Student: The target is the bacterial lineage-specific thermal regulator protein.

Target sequence: MDIKRNEDIPLSDNNPQSNSRVLRGTLNMLIMRVVRDSPTHGYGIMKQIEAESGDVLKLEEGSLYPALHRLEKEGLLTSEWRQSESNRRAKFYHLTQTGSTALIAEIANWDVVSAAVNRVVQA

Starting minibinder: MSKREQLRQLFEGWQRATRQIVESAEEARKRGEKSNDEIDAEARKQMAAVSEEAKRQFREVLAQ

Tutor: All the structures and binding outcomes here come from prediction, and none from measurement.

Student: How would you describe the impact of Arg59Gln, in the binder's second helix?

Tutor: Negligible, the predictions suggest. Neither version settles into a reliable position on the target, so there are no contacts to compare. The starting design remains the current lead.

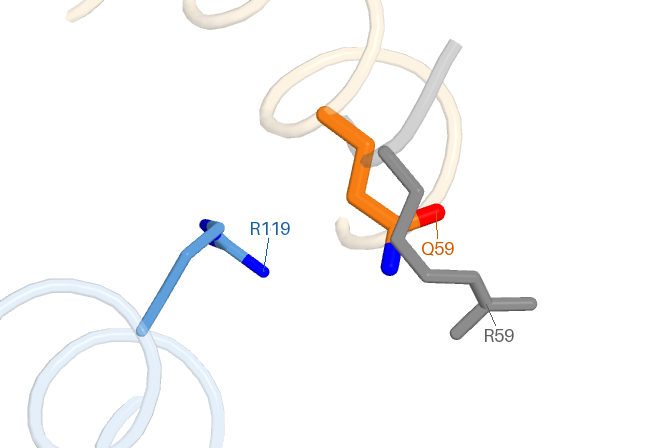
Arg59Gln with target Arg119, showing the old side chain in gray, the new one in orange and the target in blue. In every panel, a dashed line is a polar contact in that particular model; a bond that most other predictions lack is treated as absent in the text.

Student: Is Phe11Tyr with Arg29Leu and Asn36Asp a gain or a loss?

Tutor: A predicted loss. Binder positions 11 and 29 lie in the first helix and 36 in the second. With no dependable complex before or after, contacts cannot say which mutation hurts.

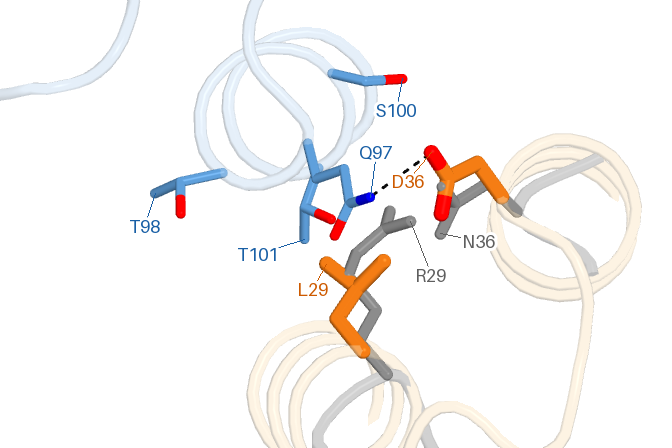
Arg29Leu and Asn36Asp with target Gln97, Thr98, Ser100 and Thr101.

Student: How does binding shift, if at all, with Asn36Leu alone?

Tutor: Predicted binding shifts downward. A polar amide gives way to a hydrophobic side chain, but the binder's placement is still uncertain, and so is the cause.

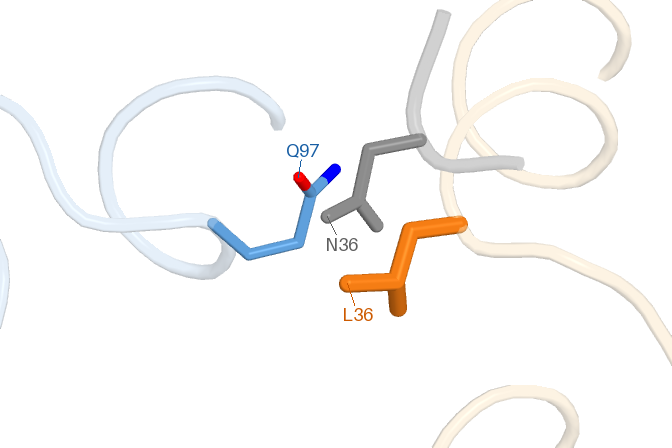
Asn36Leu with target Gln97.

Student: Suppose Phe11Tyr, Asp40Leu and Met47Ile were present. Would the binder be poorer?

Tutor: No, it is predicted to be better, and it now docks in a defined way. Tyr11 lies against target Val112 and hydrogen-bonds to target Asn109, which phenylalanine's side chain cannot do. In the second helix, Leu40 meets target Ser100 and Ile104, while Ile47 meets Ile104 and Ala105. Covering Ile104 with hydrocarbon in place of an acid plausibly helps, though no single mutation can take the credit. This variant becomes the current lead.

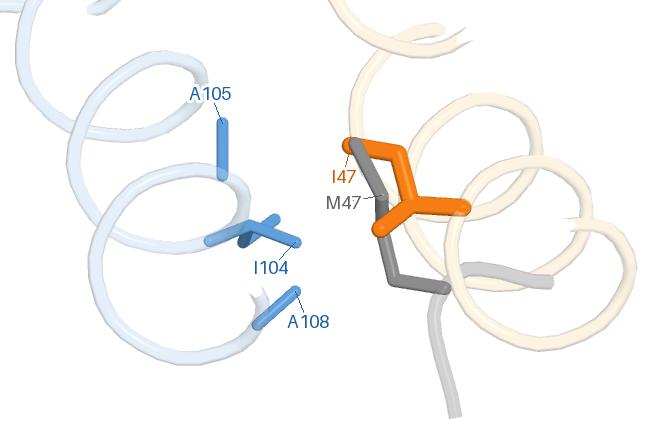
Met47Ile with target Ile104, Ala105 and Ala108.

Student: If Glu26Asp, Leu40Glu and Ile47Leu were made, would it lose grip?

Tutor: Yes, its modelled grip loosens, and the docking becomes uncertain. In the current lead, first-helix Glu26 hydrogen-bonds to target Thr98, and both Leu40 and Ile47 cover target Ile104. A charge beside that hydrophobic residue is a likely culprit, but the shorter acid at 26 or the altered branching at 47 could contribute.

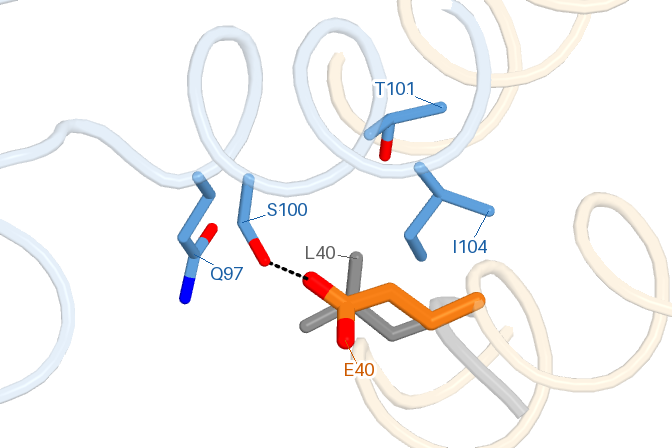
Leu40Glu with target Gln97, Ser100, Thr101 and Ile104.

Student: What is the impact of Ala25Tyr, Asn36Lys and Leu40Ser?

Tutor: Strongly negative in the prediction, with no clear binding position left. Ala25 only grazes target Thr101, and there may be no room for a tyrosine. Lysine replaces the Asn36 that rests on target Gln97, and serine is probably too small and polar to cover target Ile104. These effects cannot be separated.

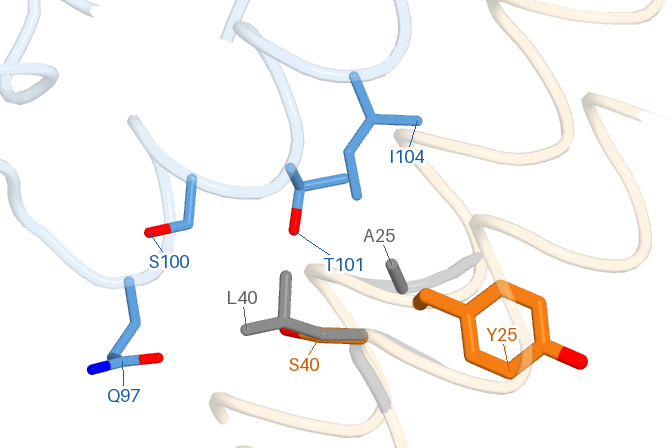
Leu40Ser and Ala25Tyr, overlaid on the earlier design's pose, with target Gln97, Ser100, Thr101 and Ile104.

Student: In your view, is Val22Asn with Asn36His and Lys55Asn a gain or a loss?

Tutor: A large computed loss, and the complex is no longer well defined. Beforehand, Val22 sits against target Thr101, Asn36 against target Gln97, and Lys55 brushes target Asp111. Making position 22 polar may spoil a small hydrophobic contact, though either other mutation could be responsible.

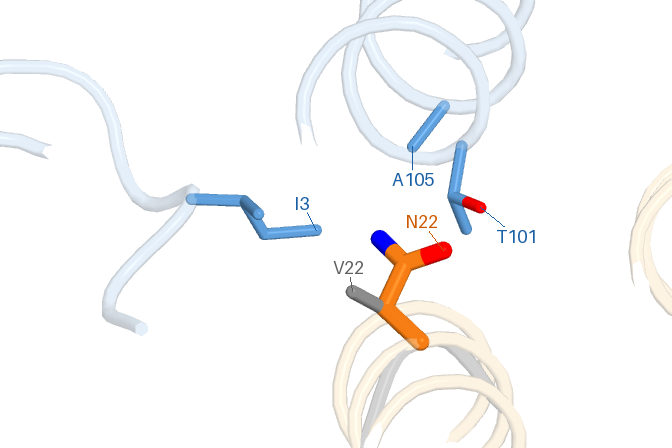
Val22Asn, overlaid on the earlier design's pose, with target Ile3, Thr101 and Ala105.

Student: How does binding shift with Lys55Ala, Phe58Ile and Leu62Phe, toward the end of the second helix?

Tutor: Predicted binding hardly shifts. Position 55 gives up its light contact with target Asp111. Phe58 rests on target Val112, whereas Ile58 only skims target Arg119, and either side chain at 62 lies against Arg119. This end may tolerate change, or the effects may cancel. None of these mutations is kept.

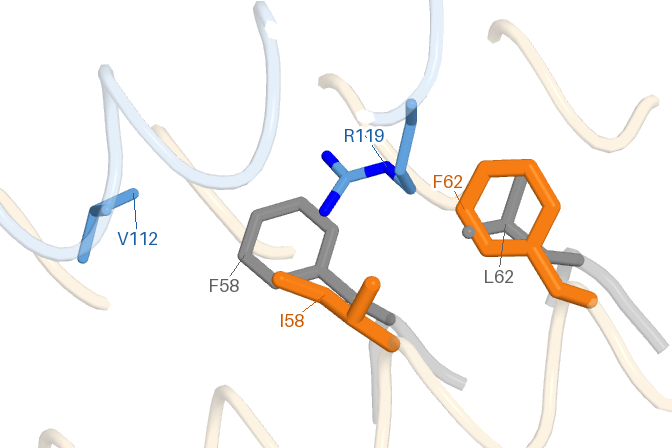
Leu62Phe and Phe58Ile with target Val112 and Arg119.

Student: Suppose Asn36Leu alone were present, now in the current lead. Would the binder be poorer?

Tutor: Yes, far poorer, by prediction. Asn36 lies against target Gln97, and this mutation is enough to unsettle the docking. Leucine is similar in size, so I infer that polarity matters beside the glutamine's amide.

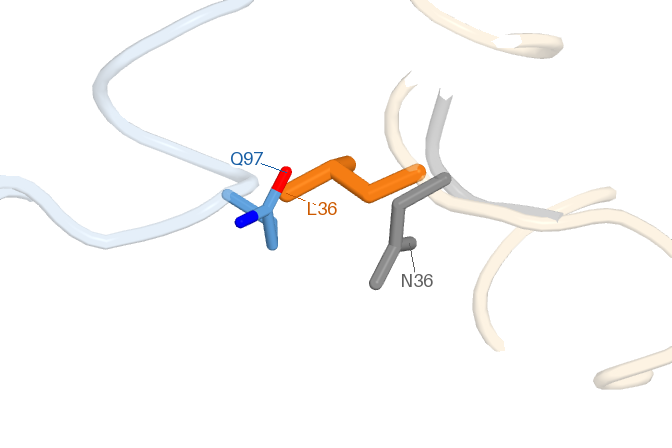
Asn36Leu, overlaid on the earlier design's pose, with target Gln97.

Student: With Glu26Asn, Asn36Asp and Leu62Ala, would it lose grip?

Tutor: No, its grip is expected to tighten, and this variant becomes the current lead. Asn26 loses the glutamate's hydrogen bond and just grazes target Thr98. Asp36 stays against target Gln97, and Ala62 keeps little of the leucine's contact with target Arg119. These thinner contacts do not explain the gain.

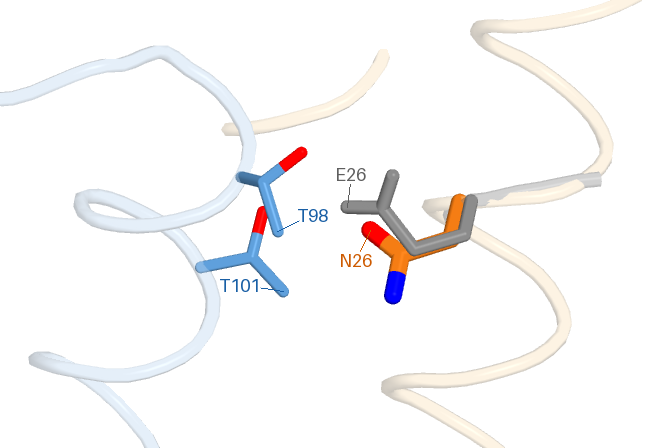
Glu26Asn with target Thr98 and Thr101.

Student: How would you describe the impact of Asp36Leu?

Tutor: Most likely negative, according to the model. Leucine still rests on target Gln97. Elsewhere, Asn26 and Leu40 gain contact with target Thr101, while Val22 loses it and Phe58 leaves target Val112. Leucine has now fared worse than both asparagine and aspartate here, suggesting that Gln97 prefers a polar neighbor.

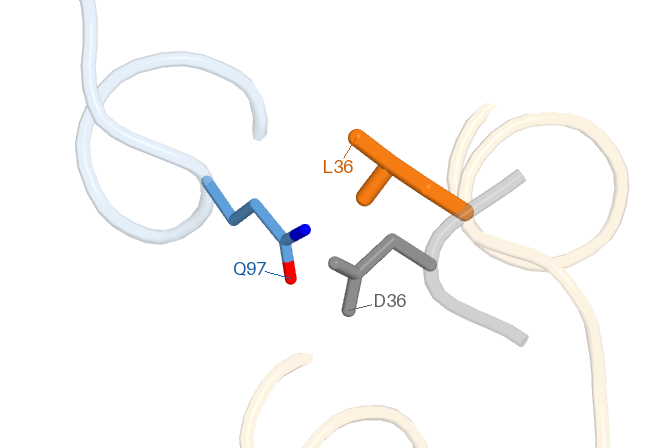
Asp36Leu with target Gln97.

Student: Is Arg29Leu by itself a gain or a loss?

Tutor: A predicted gain, and it joins the current lead. Arg29 hydrogen-bonds to target Thr101 and the backbone of target Gln97. Leucine gives up both bonds but still lies against Gln97. Meanwhile, binder Asn26 gains a hydrogen bond to Thr101, Asp36 gains one to Gln97, and Leu40 reaches Thr101, although Val22 leaves that residue and Ile47 leaves target Ala105. Removing the long arginine may let the shorter polar side chains engage. This mutation was also part of an early losing variant, so a group's result need not hold for each member.

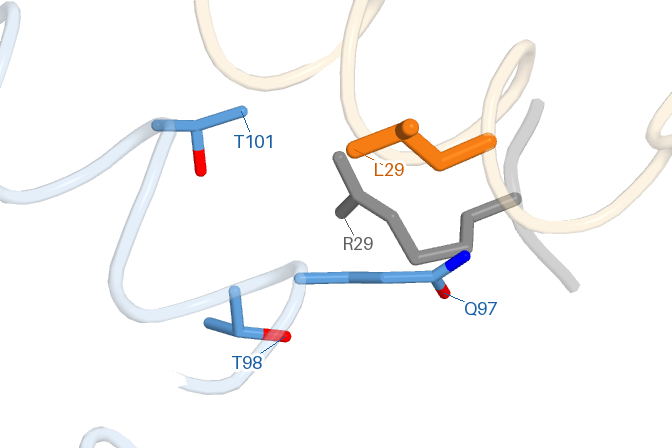
Arg29Leu with target Gln97, Thr98 and Thr101.

Student: How does binding shift, if at all, with Trp14Leu, Leu29Thr and Arg44Tyr?

Tutor: Computed binding drops sharply, and the binder has no reliable placement. First-helix Trp14 spans target Ala108, Asn109 and Val112, a patch that leucine is probably too small to cover. But the variant also replaces Leu29 on target Gln97 and second-helix Arg44 on target Ile104, so the blame may be shared.

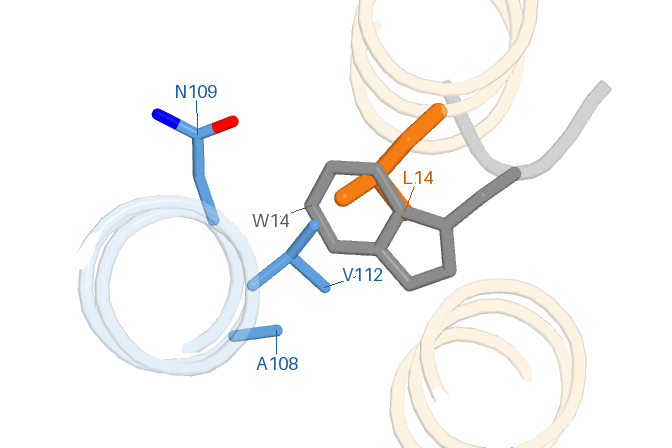
Trp14Leu with target Ala108, Asn109 and Val112.

Student: Suppose Ser51Thr were present. Would the binder be poorer?

Tutor: No, it is modelled as better, and Thr51 is carried forward. At this second-helix position, both side chains lightly touch target Ala108, Asp111 and Val112. The extra methyl group may fill a little space, but the contacts show no clear difference.

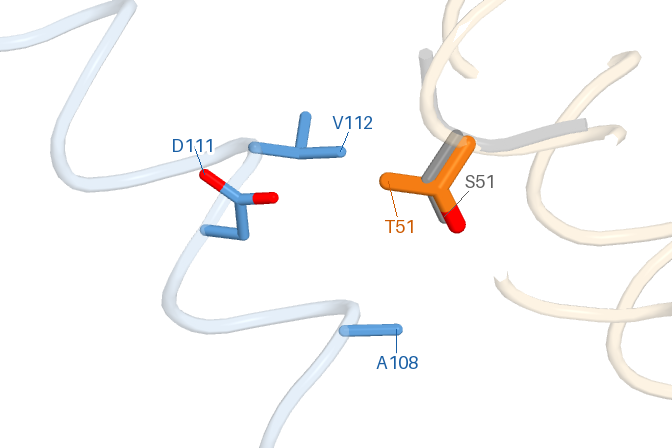
Ser51Thr with target Ala108, Asp111 and Val112.

Student: If Leu29Ile were made, would it lose grip?

Tutor: Yes, its predicted grip loosens. Both isomers lie against target Gln97, and Asp36 gains packing there, but Leu40 comes away from target Ile104. Isoleucine branches closer to the backbone, which may nudge the helices enough to cost that hydrophobic contact.

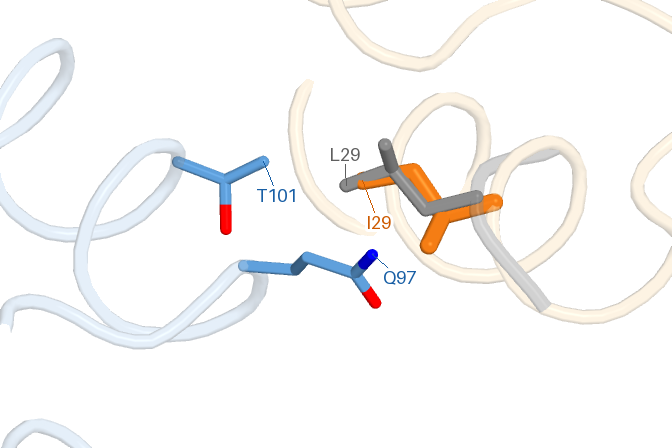
Leu29Ile with target Gln97 and Thr101.

Student: What is the impact of Glu52Lys?

Tutor: Negligible, by prediction. Second-helix Glu52 sits near target Asp111, another negative charge, whereas lysine makes no lasting contact with the target. Relieving that repulsion brings no evident benefit, perhaps because water already screens it. The current lead keeps Glu52.

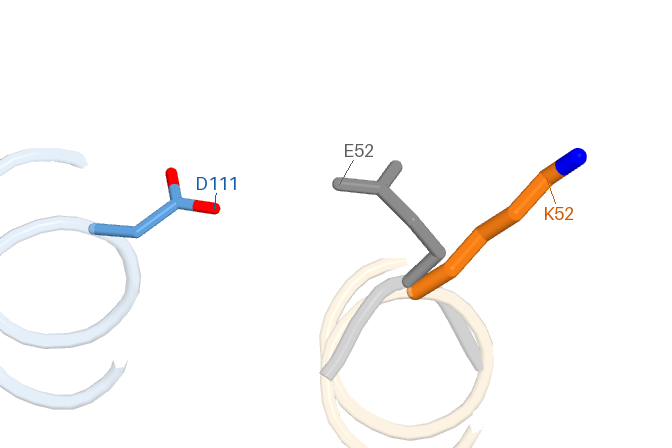
Glu52Lys with target Asp111.

Student: Would you call Asn26Asp a gain or a loss?

Tutor: A computed loss. Both side chains rest on target Thr101 and hydrogen-bond to it, so the contacts do not account for the result. A charged group may pay more than a neutral amide for shedding water at this spot.

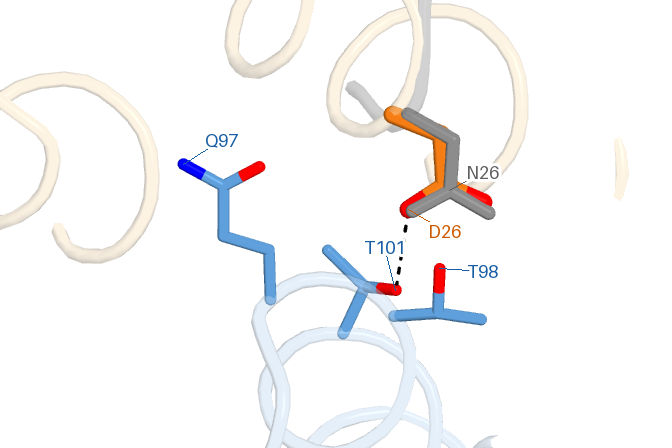
Asn26Asp with target Gln97, Thr98 and Thr101.

Student: How does binding shift, if at all, with Phe58Met?

Tutor: Predicted binding shifts upward, making this variant the current lead. Phe58 lies against target Val112 and Arg119, while methionine keeps only Val112. Its flexible, unbranched chain may fit the valine more comfortably than a rigid ring does.

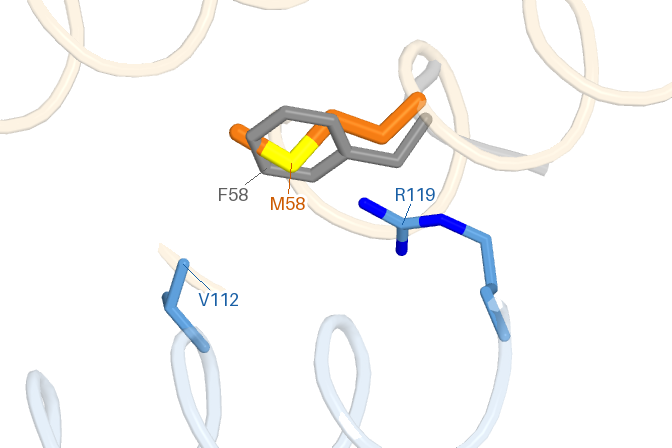
Phe58Met with target Val112 and Arg119.

Student: Which design is best overall?

Tutor: That one, which is predicted to bind far better than the start, with a confidently modelled interface. It carries Phe11Tyr, Glu26Asn, Arg29Leu, Asn36Asp, Asp40Leu, Met47Ile, Ser51Thr, Phe58Met and Leu62Ala.

Final minibinder: MSKREQLRQLYEGWQRATRQIVESANEALKRGEKSDDEILAEARKQIAAVTEEAKRQMREVAAQ

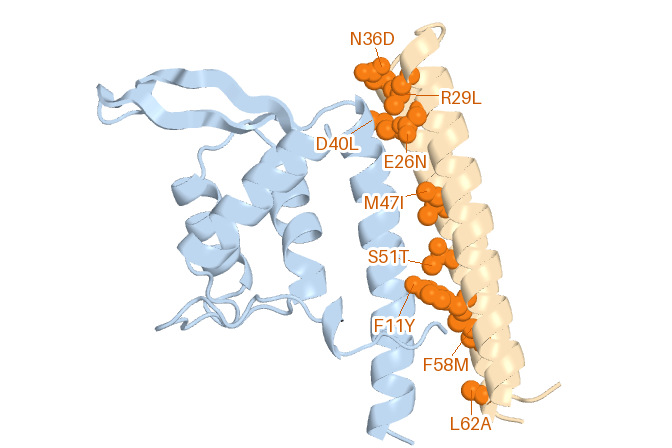
The whole final complex, with the target in pale blue, the binder in pale orange and the side chains that differ from the start as orange spheres.

Student: So what does this target want from a binder?

Tutor: The predictions favor covering two hydrophobic spots on its helical surface. Target Ile104 takes aliphatic side chains, Leu40 and Ile47, with Arg44 alongside. Target Val112 takes the aromatic Tyr11 and Trp14 and the flexible Met58. Between these spots, binder Thr18 meets target Ala105.

They also favor polar partners nearby: Tyr11's hydroxyl for target Asn109, a neutral Asn26 for target Thr101, and Asp36 for target Gln97, beside which leucine at 29 does better than arginine or isoleucine. In the final model, Thr51 and Lys55 rest on target Asp111, the lysine forming a salt bridge.

Single mutations argue against leucine at 36, isoleucine at 29 and aspartate at 26. Less certainly, since these changes come in groups, the predictions disfavor a polar or acidic residue at 40 and a smaller replacement for Trp14.